The starting design was a helical minibinder of 94 residues, set across a helical face of an HTH araC/xylS-type domain-containing protein from Nitrospira sp. KM1.

Target: MGIPFSQYLTSIRITKAKLLLTGEGLSVTDVATMLGFSDSFAFSHFFKRIEGCSPSAFKRRQTSRYDLNYKMMAL

Starting design: SEERRRKRERIRELAREIQSLLREALRAEREGREEEKRRLLERARSLLEEALGIAREMVHGPELEIIEEVIGRADIHGLGVMVDILLEVVERDQ

Backbone model:
């Protein structure tokens, strides 16, 4: 037997969410809509429950991830 | 098993190399060196494909298939997230 179907669906949704959030021109609301959430609050709650951070925080983290090239702004 | 441990270590090595290539690609992008950026991303994708191949021998789940569907058109940040997802899946697999 594999993992429960609901857990499998969660894995699909969270993986797609992470990849879509790195896309240029896609807002958190756009991603929520593309994944079939009723609104961005529902999506954000889901995402935070699984990932431990908001979709917005996740997106900012990826954008700045490789941006430490001149002045090490954070420790 | 020892075999799974060796595969995990190889994936970690590949991930580190991919991350290094992505940092170089971002530098090239910021400095307007588009051809260099393109070559670096091609290499990063190739290494990620190798790592995915090894991971498929260890784990099952939708994450790897989803990555494989979109890897060809991922940018620097997308490839970085794919490496994170790959490592997460592999490390969770005892």
């Amino acid at each position: 037997m594999g993992i429960p179907f609901s857990q499998y669906l969660t894995s699909i949704r969270i993986t797609k969410a992470k990849l879509l959030l790195t896309g240029e021109g896609l807002s958190v609301t756009d991603v929520a809509t593309m994944l079939g959430f009723s609104d961005s609050f529902a999506f954000s709650h889901f995402f935070k429950r699984i990932e431990g951070c908001s979709p917005s925080a996740f997106k900012r983290r990826q954008t700045s991830r490789y941006d430490l090239n001149y002045k090490m702004m954070a420790l | 098993s020892e075999e799974r441990r060796r595969k995990r270590e190889r994936i970690r090595e590949l991930a580190r190399e991919i991350q290094s290539l992505l940092r170089e690609a971002l530098r090239a992008e910021r400095e307007g060196r588009e051809e260099e950026k393109r070559r670096l991303l091609e290499r990063a994708r190739s290494l990620l494909e190798e790592a995915l191949g090894i991971a498929r021998e260890m784990v099952h789940g939708p994450e790897l298939e989803i990555i494989e569907e979109v890897i060809g058109r991922a940018d620097i940040h997308g490839l970085g997230v794919m490496v994170d997802i790959l490592l997460e899946v592999v490390e969770r697999d005892q």

Binder helix 1 gathered around the target's Tyr66 and formed a salt bridge to its Asp67. Helix 3 laid Pro62, Glu63 and Ile66 along the target helix running from Tyr8 to Lys16. Helix 4 covered the target's Leu19 with Val81, Met82 and Ile85, and paired acidic side chains with its Lys18 and Arg65. All structures and outcomes here were computed, so however reasonable they look, none is a measurement.

The first candidate combined R23Y, D75R and I85R, for a large predicted loss. No reliable pose emerged. Arg75 might have suited the target's nearby Glu24, but Arg85 put a positive charge where isoleucine had touched the target's Lys18 and Leu19, a plausible source of trouble.

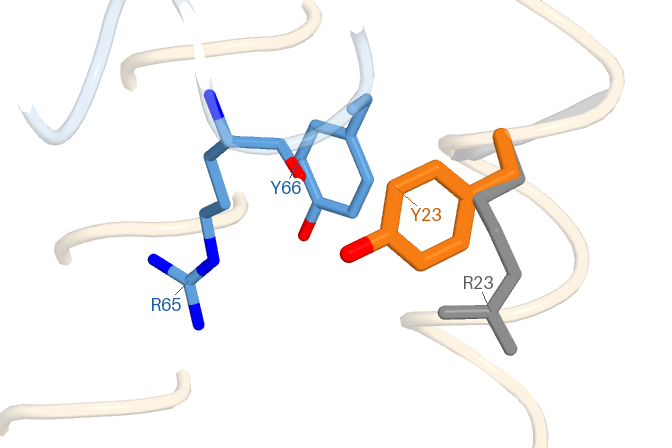
R23Y near target Arg65 and Tyr66, with the variant laid onto the earlier pose (old side chain gray, new orange, target blue). In every panel, a dashed line is a polar contact in that particular model; only those that persist from model to model count as bonds in the text.

With R23D, L26E and G80S, predicted binding was much weaker. Glu26 still touched the target's Tyr66, but binder positions 22 and 23 let go of it, and Ser80 lacked glycine's backbone hydrogen bond to target Arg65. Two added carboxylates probably made poor surroundings for the aromatic ring.

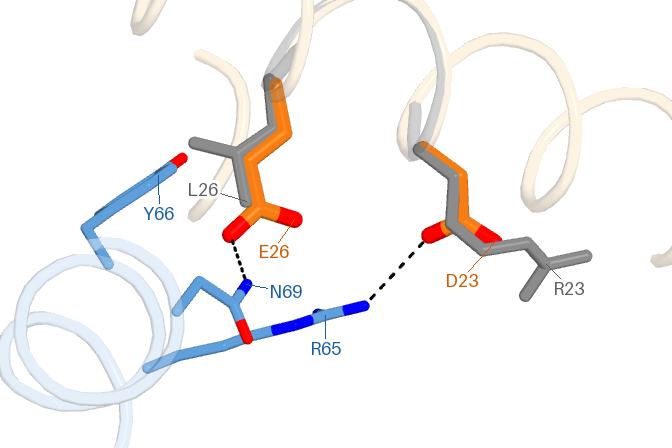
R23D and L26E near target Arg65, Tyr66 and Asn69, with the old binder laid onto the new pose.

A candidate carrying E63M, V70I and I85V was predicted to bind far more weakly, and could not be placed with confidence. Binder Glu63 had rested on target Thr15, while Val70 only grazed target Leu19. The shorter Val85 may have left Leu19 less covered, though its share cannot be separated.

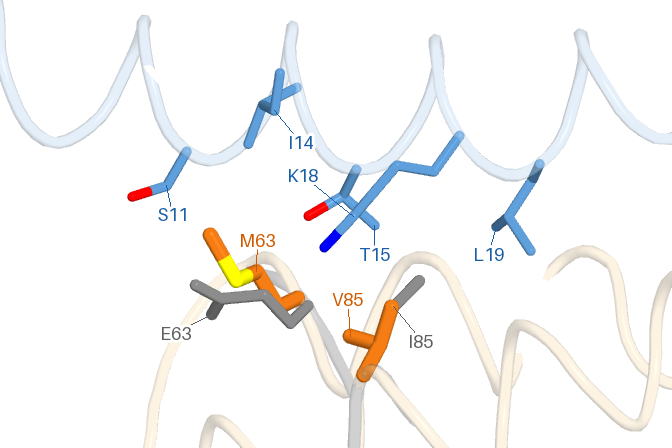
E63M and I85V near target Thr15, Lys18 and Leu19, with the variant laid onto the earlier pose.

Predicted affinity fell sharply with E63Q, I66V and I85L, again without a dependable pose. These were mild substitutions, but both binder isoleucines had lain against the same target helix, Ile66 on Ile12, Thr15 and Lys16. Side-chain shape may matter there as much as hydrophobicity.

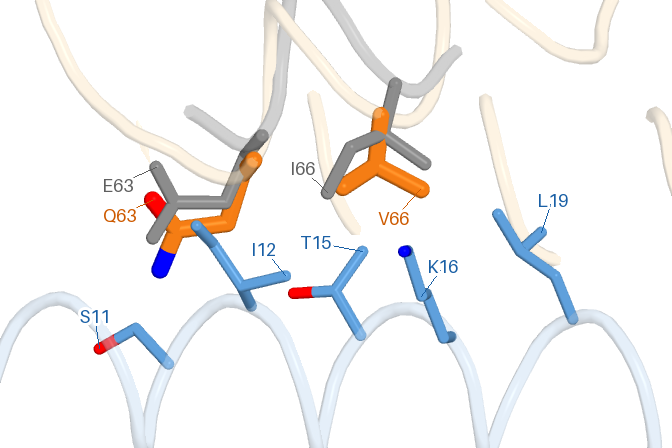
I66V and E63Q with target Ile12, Thr15 and Lys16.

R23E, I76L and M82W together gave a predicted loss. The binder adopted a different pose, in which neither Glu23 nor Leu76 held the target's Tyr66. Trp82 left target Leu19 for Leu35, Phe37 and Phe46, also hydrogen bonding to the Leu35 backbone. The large ring found another hydrophobic patch, but that arrangement apparently did not compensate.

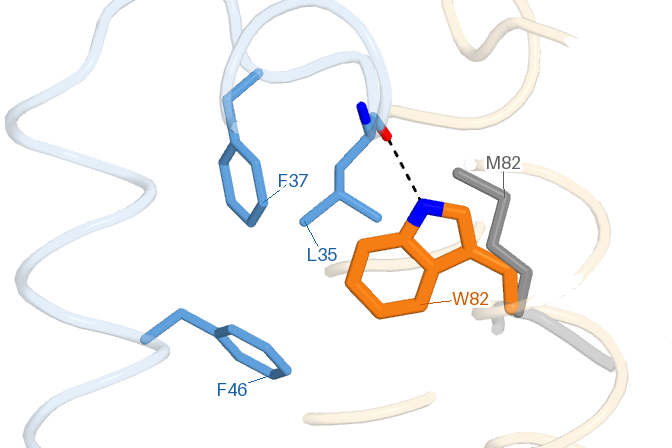
M82W with target Leu35, Phe37 and Phe46, the old binder laid onto the new pose.

Combining R30S, I66L and D84E was expected to hurt badly. With the pose uncertain, only the old contacts offer clues. Serine could not reproduce Arg30's salt bridge to target Asp67, leucine reshaped the helix 3 contact, and glutamate lengthened the acid paired with target Arg65.

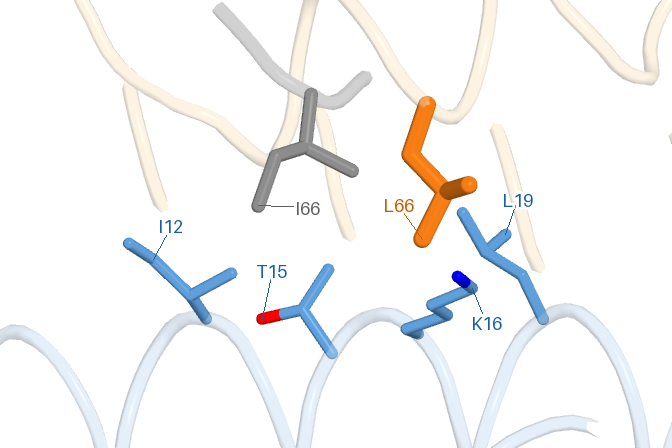
I66L with target Ile12, Thr15, Lys16 and Leu19.

Next came Q19E, H77T and G78T, and predicted affinity rose. Glu19 kept glutamine's hydrogen bond to target Tyr66, leaned on that residue and added a salt bridge to target Arg65. Thr77 traded histidine's backbone hydrogen bond to target Gln62 and contact with Thr63 for packing against Thr22 and Gln62. Thr78 supplied a hydroxyl, which glycine lacks, and hydrogen bonded to target Thr22. Any of these could have contributed, and all three were carried forward as the running best.

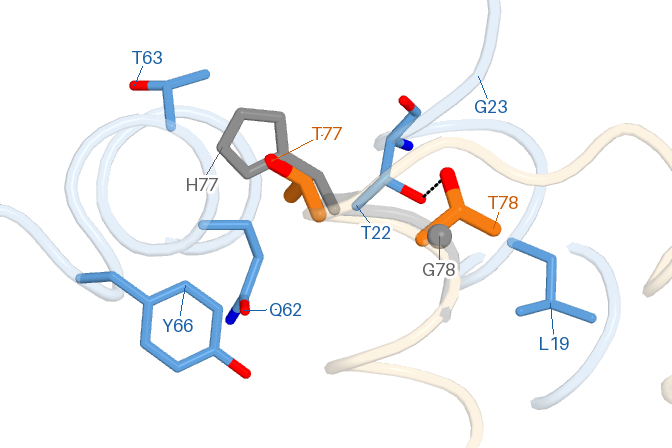
H77T and G78T with target Leu19, Thr22, Gln62 and Thr63.

On that background, E19K, I76L and G80E brought a large predicted loss. Lys19 set a positive charge beside the target's Arg65, and binder Leu22 and Arg23 slipped off target Tyr66, although Leu76 stayed on it. Glu80 made its own salt bridge to Arg65 in place of the backbone hydrogen bond, seemingly too little to offset the rest.

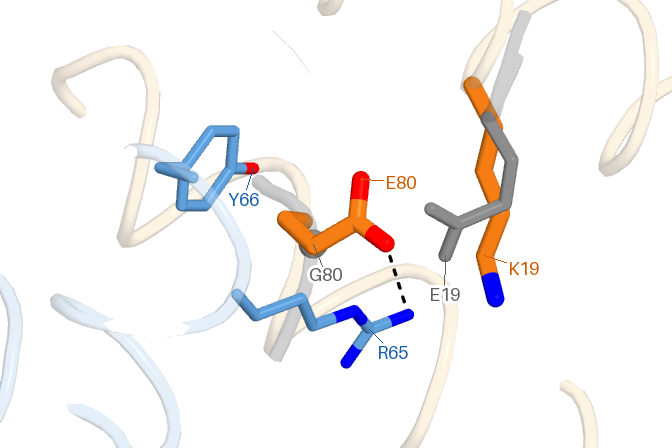
G80E and E19K with target Arg65 and Tyr66.

The single mutation L26A produced a predicted gain. Alanine still touched the target's Tyr66, while binder Arg30 gained target Tyr70 and Val81 picked up target Leu19; Ile85 gave up a contact with target Thr15. Removing bulk perhaps let the helices settle more comfortably. This candidate became the running best.

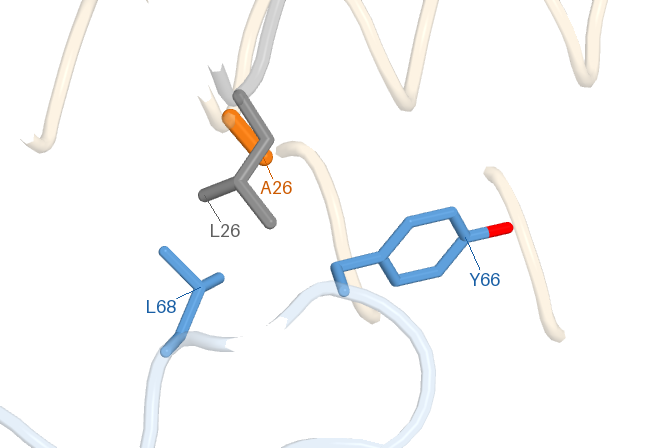
L26A with target Tyr66 and Leu68.

With I85F alone, the binder was predicted to bind much more weakly. Phenylalanine made no lasting contact where isoleucine had covered the target's Lys18 and Leu19, and binder Glu88 lost its salt bridge to Lys18. The rigid ring seems to fit this spot poorly, disturbing a neighbour as well.

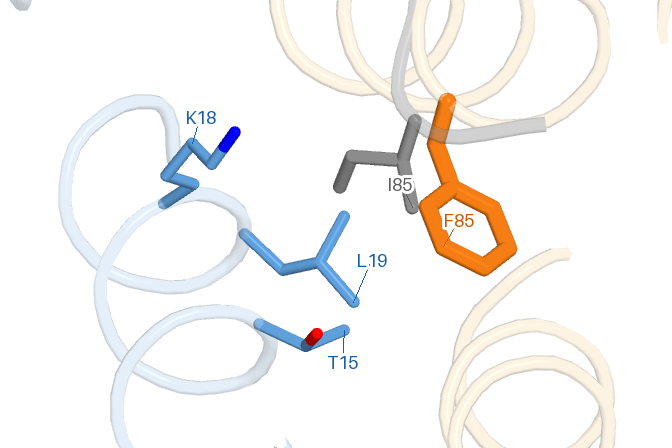
I85F with target Thr15, Lys18 and Leu19.

L22V left predicted binding essentially unchanged. Valine kept the contact with target Tyr66, and binder Thr77 gained a hydrogen bond to the target's Thr22 backbone. Meanwhile binder Ala26 left Tyr66 and Gly80 lost its bond to target Arg65. These shifts may have cancelled, and the running best kept leucine.

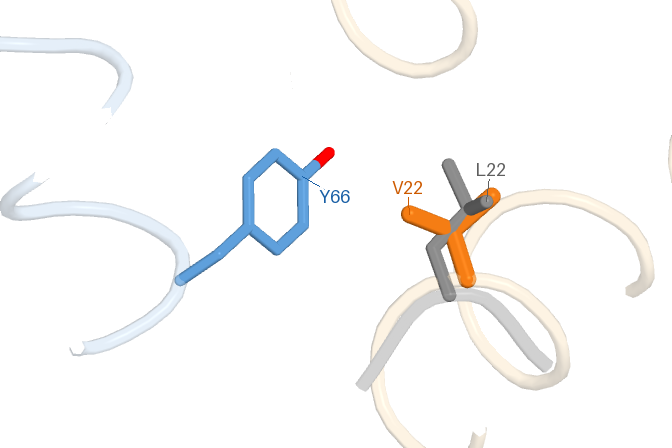
L22V with target Tyr66.

For E19R, P62A and I66E, predicted affinity dropped steeply, and no convincing pose was found. Arginine reversed the charge facing target Arg65, alanine removed the proline ring that had met target Tyr8, Ser11 and Ile12, and glutamate brought a charge to a largely hydrophobic contact. Each is a credible liability.

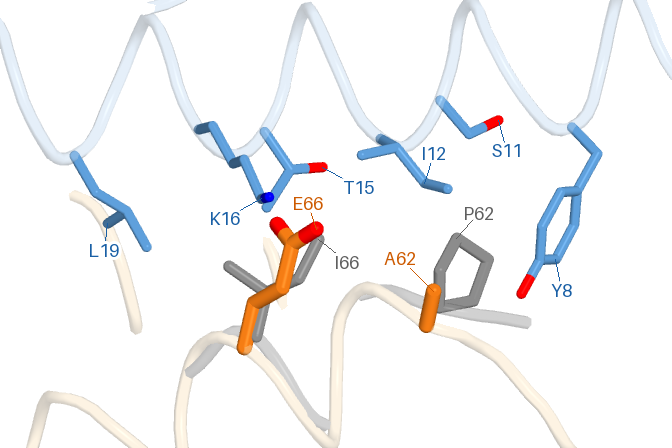
I66E and P62A near target Tyr8, Ile12 and Lys16, with the variant laid onto the earlier pose.

The candidate with I76W, T77E and V81M showed a large predicted loss. Trp76 stayed on target Tyr66, and Met81 kept valine's partners while adding target Thr22. Glu77, however, made only glancing contacts, and the hydrogen bonds from binder Thr78 and Gly80 disappeared. The bigger side chains may have held helix 4 away from its polar partners.

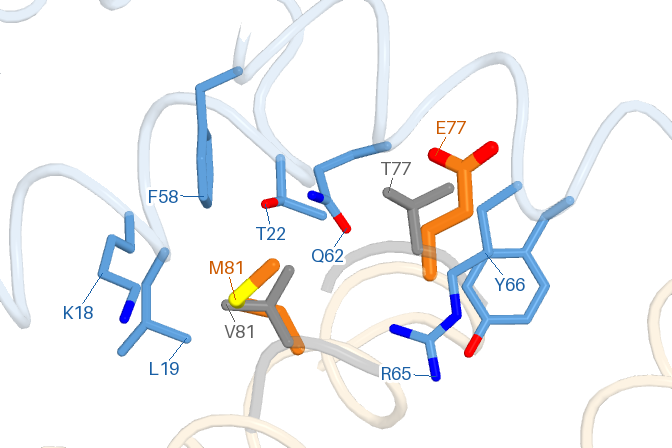
V81M and T77E with target Leu19, Thr22, Phe58 and Gln62.

E19M, T77N and D84Q were expected to hurt considerably. Met19 touched target Tyr66 without hydrogen bonding, and Asn77 merely brushed the target's Thr22 and Gln62. Both salt bridges to target Arg65 were gone, as was Gly80's backbone bond. Gln84 did hydrogen bond to that arginine, but a neutral amide was probably a poor substitute.

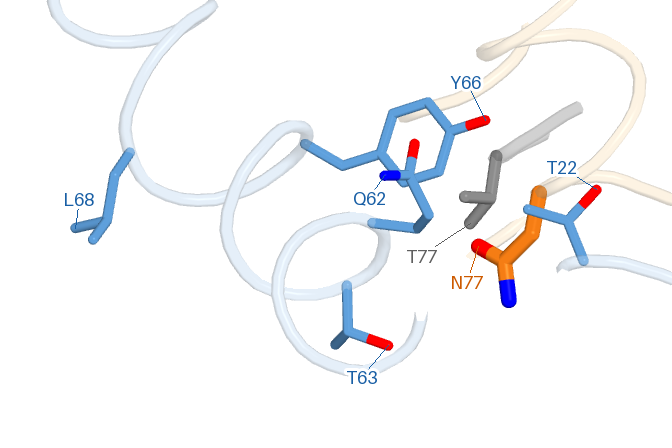
T77N with target Thr22, Gln62, Thr63 and Tyr66.

T78N, made by itself, left predicted binding far weaker. Threonine had hydrogen bonded to the target's Thr22, and with asparagine the pose became unreliable. An amide can also form hydrogen bonds, so reach or shape may be the issue. Losing one bond does not explain the size of the effect, since the starting design docked with glycine here.

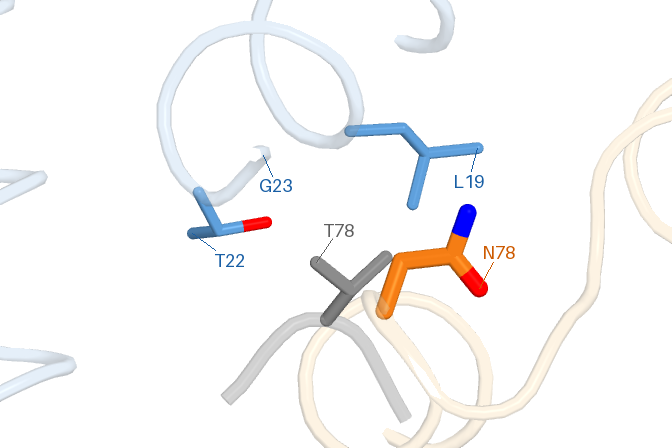
T78N near target Leu19, Thr22 and Gly23, with the variant laid onto the earlier pose.

P62R, I67S and V70I led to a large predicted loss, with no trustworthy placement. Binder Ile67 and Val70 had scarcely reached target Leu19, so replacing the compact proline against target Tyr8, Ser11 and Ile12 is the more visible suspect. Serine might also have weakened the binder's own packing.

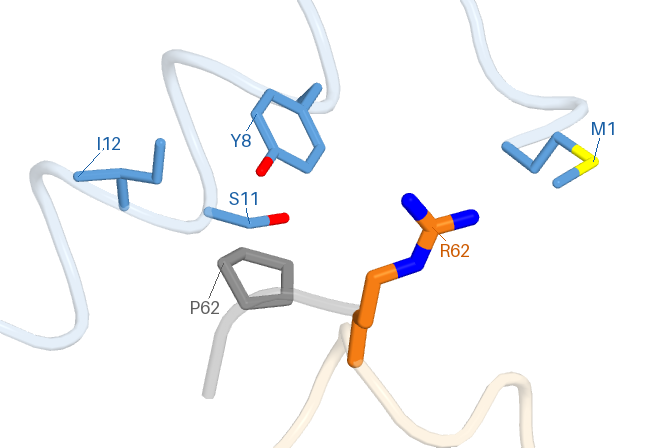
P62R near target Tyr8, Ser11 and Ile12, with the variant laid onto the earlier pose.

The best design overall carried Q19E, L26A, H77T and G78T. It was predicted to bind far more tightly than the start, with a confidently modelled interface.

Final design: SEERRRKRERIRELAREIESLLREAARAEREGREEEKRRLLERARSLLEEALGIAREMVHGPELEIIEEVIGRADITTLGVMVDILLEVVERDQ

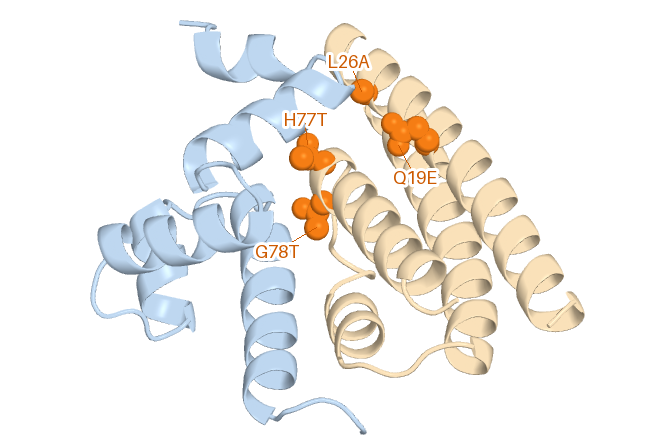
The whole final complex, target pale blue and binder pale orange, with side chains that differ from the start as orange spheres.

For this target, the predictions favor a binder that surrounds Tyr66 and offers acids to Arg65. On the binder, that meant Glu19 and Asp84 at the arginine, with Gly80 lending its backbone, and Leu22, Arg23, Ala26 and Ile76 around the tyrosine. Alanine did better than leucine at 26, and valine was tolerated at 22. Binder Arg30 and Glu88 supplied opposite charges to the target's Asp67 and Lys18.

Near the target's Thr22, the predictions favor small threonines at binder positions 77 and 78. Along its helix from Tyr8 to Leu19, they favor keeping the binder's nonpolar Pro62, Ile66, Val81, Met82 and Ile85. The clearest things to avoid are phenylalanine at 85 and asparagine at 78, each tested alone. Positive charge at 19, acids at 23 and bulkier residues along helix 4 also accompanied predicted losses, but only in combinations, so those cautions are less certain.